Student: A lone tyrosine stands among the acidic and hydrophobic residues of a helical patch on the flagellar secretion chaperone FliS, from Eubacteriales. What does a nanobody need to fit there?

The target sequence is: MALKNPYAKYANERVTTASPAELTLMLYEGAIKFCNIAKLDIEKGELGDAMGNVQKARKIIVELQSTLDFQYPVAKDFDIIYNYIFQLMVTANREHTVEAVDAILVELRELRDAWKQVMKAAKNPT

The starting nanobody is: QVQLVESGGGLVQAGGSLRLSCAASGSNGARLMQGWYRQAPGKQRELVAAIKIDENANYADSVKGRFTLSRDNAKNTVYLQMNSLKPEDTAVYYCNVYRLGNYWGQGTQVTVSS

In silico complex, binder last:
């Protein structure tokens, strides 16, 4: 994988608790968690709770989008994917279906997995 | 990582038709751009047809009205229907996908005889 880190300015920051890359991974995993909870809410007929959990995931993606560093060309790709995810969230909140939330999860898991590869490559540069 | 396999190329007489297929495997995330390029001997690779996320297909002027790009998301496959083929369409046709980088197939030969 030849993916460059669109948050590279954080890669060398001296953070006392967690690296910027680890924080980004935690954010993807948090968004995935909220969407999984939203699916359970839909299955129980708790549509207000489901919308709230999708909105929590959306706030995470907004934060990730707002901190993109466009010095790195790949940042434009992440920006496009984040905008697509926002459209999927609109669909999920309109349709209230597990299938609509699953479409969001496909994208989030792909981003999380791509990010894990970026972190692995940075640890063992070749 | 996306793996792309083209099929459907071959030899056809001018005026004929071919349908190219591009089956994708690997990443399941949305493709930001999908399409076909072609390269004739001694020439640069040129865009033939492409579709961007949430947009209609876009075509090179030389193929508009003759070629149609379509997509079957269930099969993760993109098709190029090529009608009214001309000798000038002779080239190696390459499938292209863009998602956090460019991915290319190995190419399929299309030869249009007079």
């Amino acid at each position: 994988m030849a993916l460059k880190n669109p948050y590279a300015k954080y890669a060398n920051e001296r953070v006392t608790t967690a690296s910027p890359a680890e924080l980004t991974l935690m954010l993807y995993e948090g968004a995935i968690k909220f969407c999984n909870i939203a699916k359970l809410d839909i299955e129980k007929g708790e549509l207000g709770d489901a919308m709230g959990n999708v909105q929590k995931a959306r706030k995470i993606i907004v934060e990730l989008q707002s901190t993109l560093d466009f010095q790195y060309p790949v940042a434009k790709d992440f920006d496009i994917i984040y905008n697509y995810i926002f459209q999927l969230m609109v669909t999920a909140n309109r349709e209230h279906t597990v299938e609509a939330v699953d479409a969001i999860l496909v994208e989030l898991r792909e981003l999380r997995d791509a990010w894990k590869q970026v972190m692995k490559a940075a640890k063992n540069p070749t | 990582q996306v793996q792309l396999v083209e099929s459907g190329g071959g030899l056809v007489q001018a005026g004929g038709s071919l349908r190219l297929s591009c089956a994708a495997s690997g990443s399941n995330g949305a493709r930001l751009m999908q399409g076909w390029y072609r390269q004739a001997p001694g020439k640069q690779r040129e865009l033939v047809a492409a579709i961007k996320i949430d947009e209609n297909a876009n075509y090179a002027d030389s193929v508009k009205g003759r070629f149609t790009l379509s997509r079957d998301n269930a099969k993760n496959t993109v098709y190029l229907q090529m009608n009214s083929l001309k000798p000038e369409d002779t080239a190696v046709y390459y499938c292209n996908v863009y998602r956090l980088g460019n991915y290319w197939g190995q190419g399929t030969q299309v030869t249009v005889s007079s």

Tutor: Every structure and binding effect here is computed, and nothing is measured. Numbering runs sequentially along each chain, without an antibody scheme.

That tyrosine is the target's Y84, and the binder's A30 in CDR1 and I53 in CDR2 start against it. Also in CDR1, S27 and the N28 backbone hydrogen-bond to target E110, while L32 rests on target D77, I80 and I81. In CDR3, Y98 hydrogen-bonds to target D77, R99 forms a salt bridge with target E107, and L100 touches target L3, D77, F78 and I81.

Student: What does G29Y do in the binder's CDR1?

Tutor: It is predicted to be neutral. Glycine only grazes target E107 and E110. Tyrosine lies against E110, but the hydrogen bonds from binder S27 and N28 to that glutamate disappear, so gain and loss may cancel. The starting design stays.

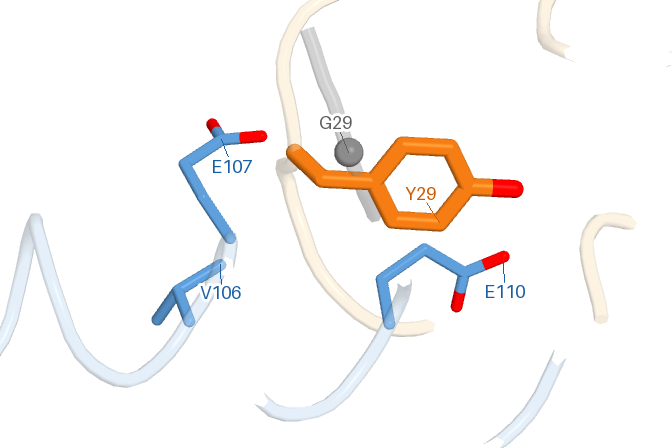
G29Y beside target V106, E107 and E110, with the old side chain gray, the new one orange and target residues blue. Only one of the repeated predictions is pictured each time, with dashes for its possible hydrogen bonds; a bond that most other predictions lack is treated as absent in the text.

Student: And R99L, in CDR3?

Tutor: The predicted effect is strongly negative. Arginine pairs with target E107, whereas leucine has no charge to offer, and the mutant cannot be placed reliably on the target. Losing the salt bridge is a likely cause.

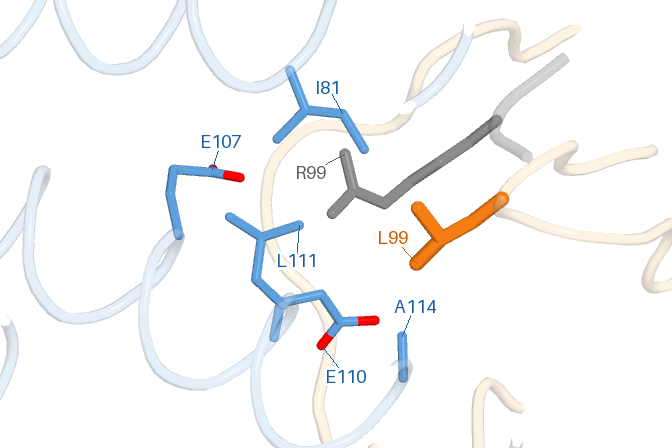
R99L with target I81, E107, E110, L111 and A114.

Student: What about A30R together with I53Y?

Tutor: This mutant outperforms the start in silico and becomes the best design so far. Like alanine, R30 leans on target Y84 and hydrogen-bonds through its backbone to E107. Binder position 53 switches from target Y84 to I80, and binder R99 gains contact with I81. The larger side chains may cover this hydrophobic surface better, but neither change can be credited alone.

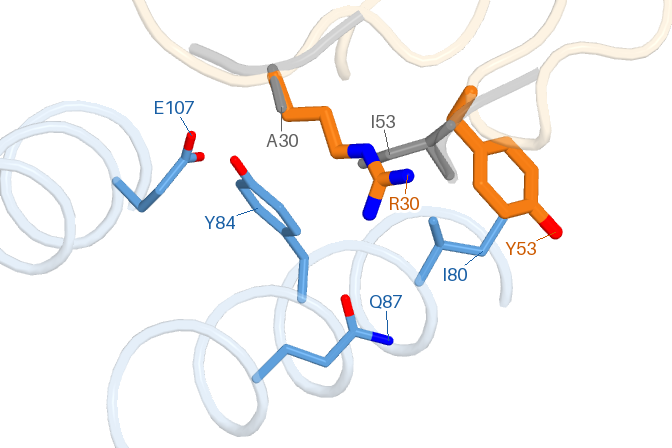
A30R and I53Y with target I80, Y84, Q87 and E107.

Student: From there, how does G29D with R30I fare?

Tutor: The pair is predicted to be highly deleterious. In the best design so far, the G29 backbone hydrogen-bonds to target E110, and R30 meets Y84 and E107. The mutant has no dependable bound structure. Aspartate could be repelled by the glutamates, or branched isoleucine could strain the loop; the two effects cannot be separated.

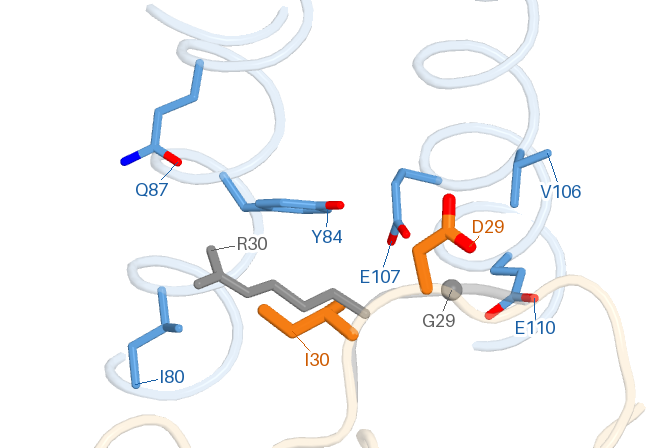
G29D and R30I with target I80, Y84, Q87, V106, E107 and E110.

Student: Does N28I, in the same loop, matter?

Tutor: It performs about the same in silico and is not kept. Either residue bonds to target E110 through its backbone, which may explain the tolerance. Binder S27 loses its hydrogen bond to E110, while binder R99 gains contact with E110 and a hydrogen bond to the E107 backbone.

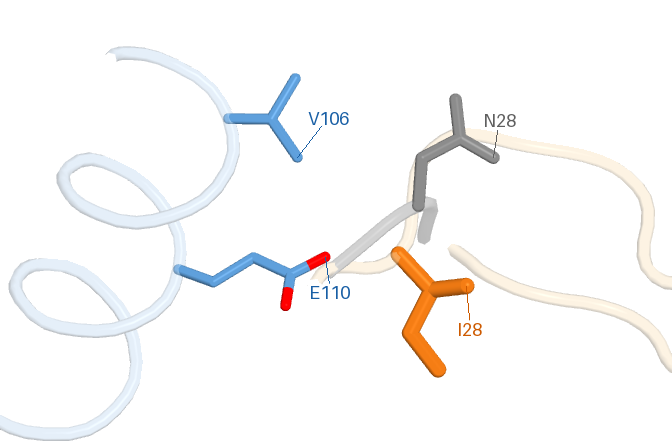
N28I with target V106 and E110.

Student: What happens with Y103L in CDR3?

Tutor: It underperforms badly in silico. Binder Y103 has no consistent contact with the target, yet with leucine no convincing complex emerges. The contacts do not explain this, though the ring might support the shape of CDR3.

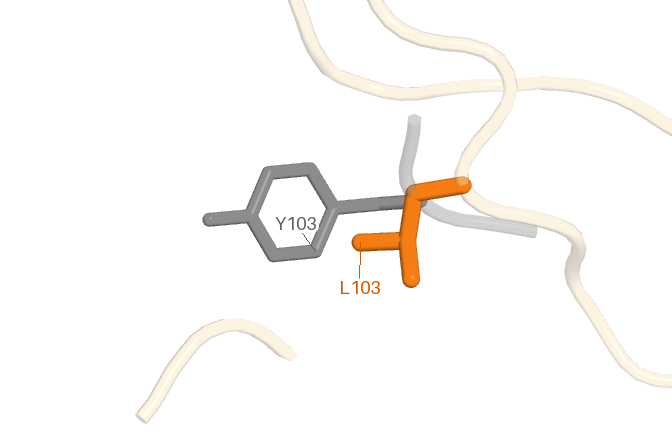
Y103L laid onto the earlier design's pose, with no target residue near enough to draw.

Student: How about G29K?

Tutor: A large negative effect is predicted. Glycine's backbone bonds to target E110, while the lysine mutant finds no reliable placement. A positive charge looks attractive beside glutamates, but this long side chain may not suit the local geometry.

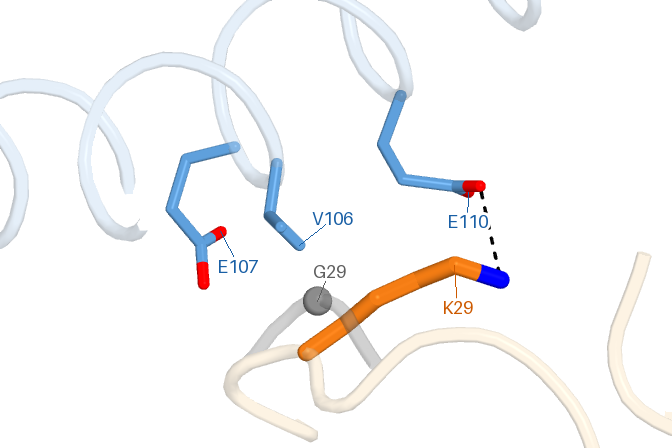
G29K with target V106, E107 and E110.

Student: And R30N?

Tutor: That change is predicted to be deleterious. Asparagine keeps both the contact with target Y84 and the backbone bond to E107, so the contacts offer no clear reason. Arginine may cover more of the ring, and its charge may suit the acidic surroundings.

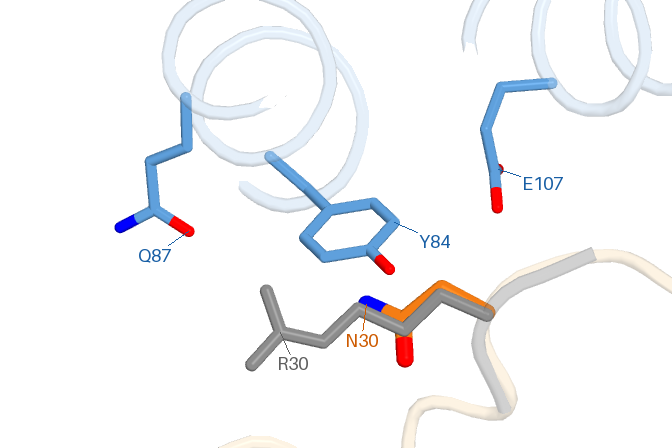
R30N with target Y84, Q87 and E107.

Student: What does R31P do next door?

Tutor: It is predicted to be beneficial, and it joins the best design so far. Neither arginine nor proline steadily touches the target here, and binder S27 even loses its bond to target E110, so the gain is not evident from these contacts. Proline restricts the backbone and might hold CDR1 in a useful shape.

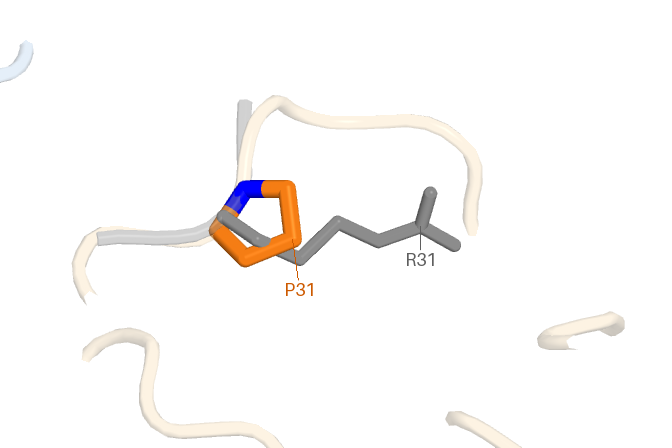
R31P, with no target residue near enough to draw.

Student: What if L32P and L100Q come together?

Tutor: The predicted effect is sharply negative. Binder L32 lies on target D77, I80 and I81, and binder L100 on F78 and I81. With both replaced, there is no trustworthy bound arrangement. Proline may distort CDR1, and glutamine brings a polar group to a greasy patch, but either could be responsible.

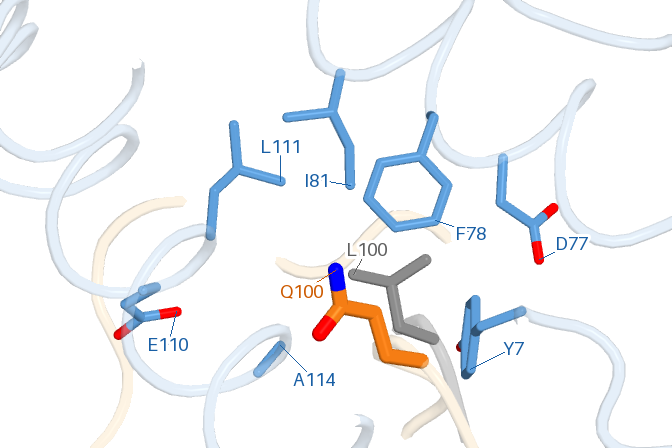
L100Q laid onto the earlier design's pose, with target Y7, D77, F78, I81, E110, L111 and A114.

Student: How does G29L compare?

Tutor: In silico it underperforms by a wide margin. Leucine rests against target E110 in place of glycine's backbone bond, and binder R99 loses a salt bridge it has to E110 in the best design so far. R99 gains a bond to the target's E107 backbone, and binder L100 reaches A114. A greasy group crowding a carboxylate may be costly, though tyrosine's neutral result in the starting design argues against size alone.

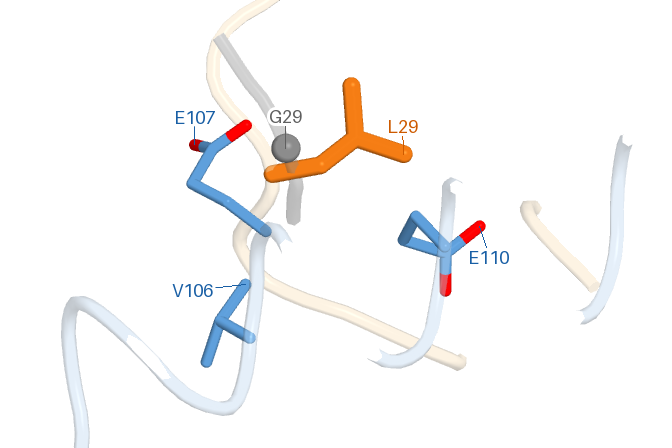
G29L with target V106, E107 and E110.

Student: What about R99M?

Tutor: It is predicted to be severely deleterious. Arginine lies along target I81 and forms salt bridges with E107 and E110. Methionine is long and flexible but uncharged, and it yields no credible complex. Together with R99L, this suggests that hydrophobic contact cannot replace the charge.

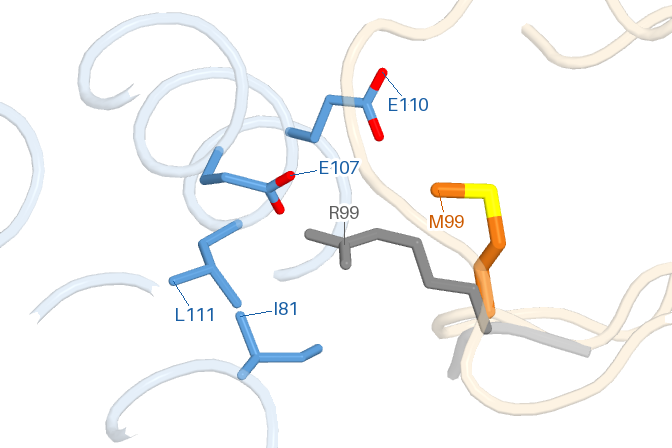
R99M laid onto the earlier design's pose, with target I81, E107, E110 and L111.

Student: And its neighbor, with Y98L?

Tutor: The predicted effect is large and negative. Binder Y98 both presses against target D77 and hydrogen-bonds to it, while the mutant's position on the target is uncertain. Leucine lacks both the ring and the hydroxyl, and either might be needed.

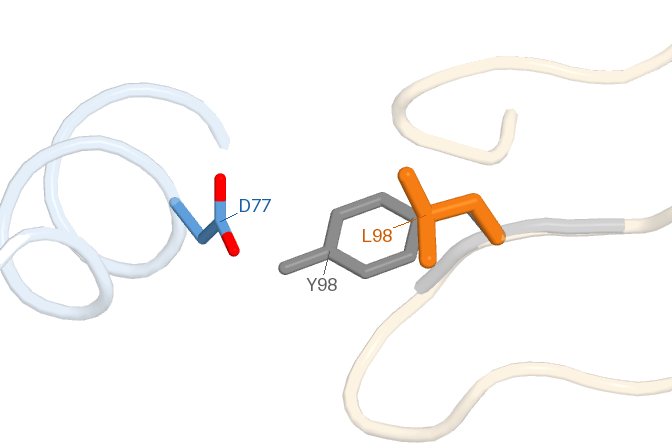
Y98L laid onto the earlier design's pose, with target D77.

Student: What does R30S do?

Tutor: This mutant greatly underperforms in silico. Serine retains the contact with target Y84 and the backbone bond to E107, and even adds a hydrogen bond to E107. However, binder R99 loses its salt bridge to E110. The added bond apparently cannot make up for that loss, or for R30's reach and charge.

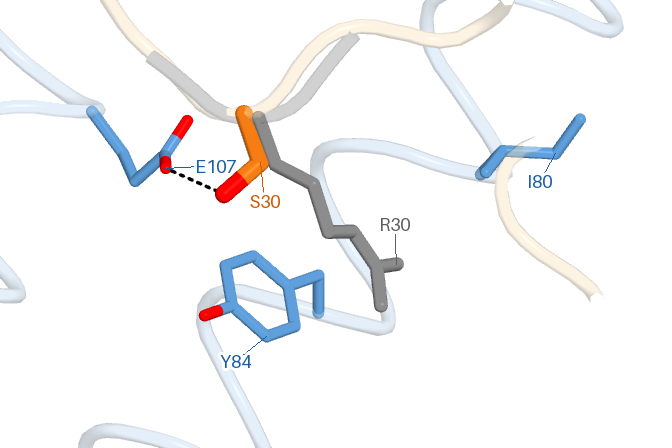
R30S with target I80, Y84 and E107.

Student: And serine one position earlier, G29S?

Tutor: The predicted effect is positive, making this the best design so far. Serine sits against target E110 in place of glycine's backbone bond. Binder S27 regains its hydrogen bond to E110, while R99 loses its salt bridge there, so losing that bridge is not always harmful. A small polar side chain may fit beside the glutamate better than leucine or lysine does.

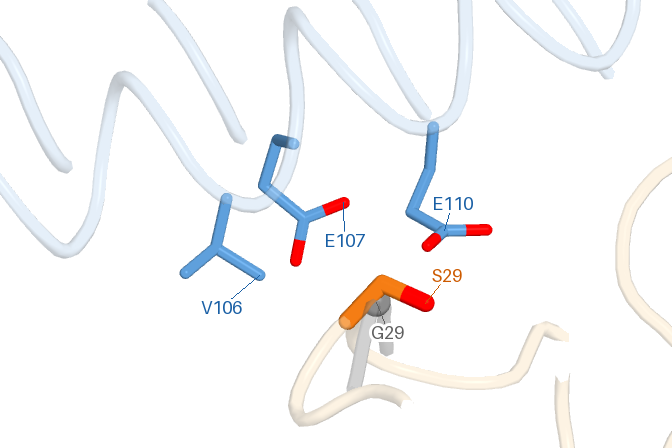
G29S with target V106, E107 and E110.

Student: How does R30G fare?

Tutor: It is predicted to be very deleterious. Arginine contacts target Y84 and bonds through its backbone to E107, but the glycine mutant has no well-defined docking. Glycine leaves no side chain for the ring and may also loosen the loop.

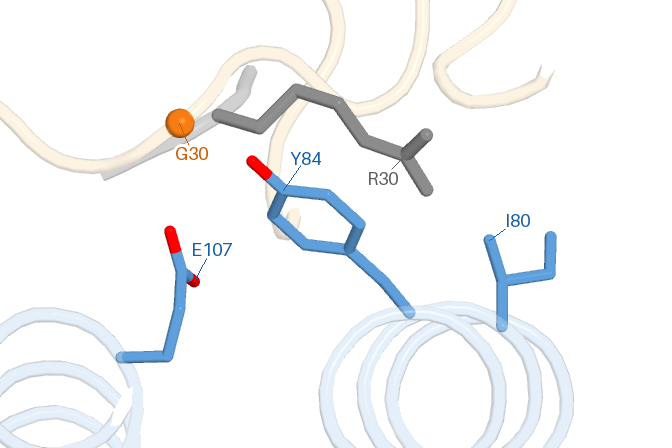
R30G with target I80, Y84 and E107.

Student: What about R99K?

Tutor: It underperforms in silico, so arginine stays. Lysine keeps the contact with target I81 and the salt bridge to E107, and adds both packing and a salt bridge with E110. Binder S29 shifts from resting on E110 to hydrogen-bonding with it. These contacts do not account for the decline. Charge seems to preserve the docking, while arginine's flat, branched head may provide better geometry.

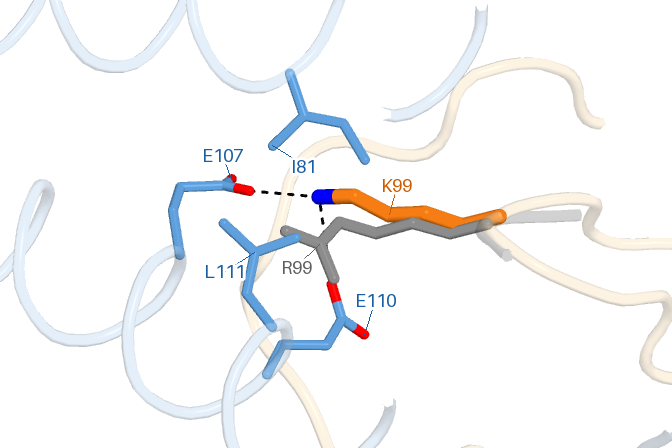
R99K with target I81, E107, E110 and L111.

Student: Which design comes out best overall?

Tutor: The one carrying G29S, A30R, R31P and I53Y. It far outperforms the start in silico, with moderate confidence in its predicted interface.

Its sequence is: QVQLVESGGGLVQAGGSLRLSCAASGSNSRPLMQGWYRQAPGKQRELVAAIKYDENANYADSVKGRFTLSRDNAKNTVYLQMNSLKPEDTAVYYCNVYRLGNYWGQGTQVTVSS

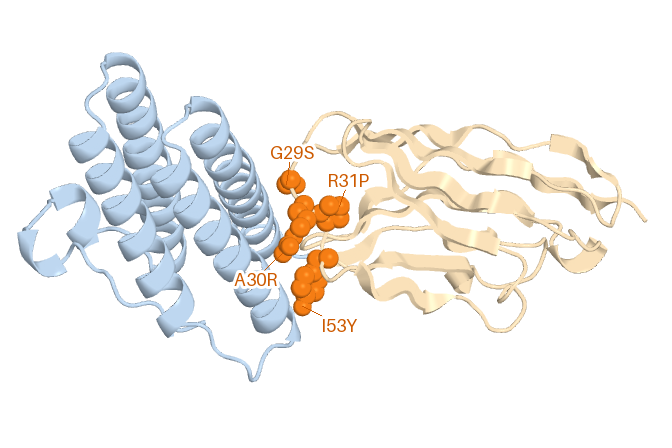
The whole final complex, with the target pale blue, the binder pale orange and side chains that differ from the start as orange spheres.

Student: So what does this target want from a binder?

Tutor: The predictions favor hydrophobic cover for target F78, I80, I81 and Y84, with polar or positive partners for D77, E107 and E110. In the binder's CDR3, that means arginine at 99 to pair with E107 and tyrosine at 98 to bond with D77. Binder L32, Y53 and L100 cover the greasy patch, although each is only changed as part of a pair.

In CDR1, the predictions favor small, polar serine at 29 beside target E110, long arginine at 30 against Y84, and proline at 31, while position 28 tolerates isoleucine. They disfavor uncharged residues at 99, and lysine there less severely, along with asparagine, serine or glycine at 30 and leucine or lysine at 29. They also argue against leucine at 98, and even at 103, where the binder's tyrosine makes no steady contact with the target.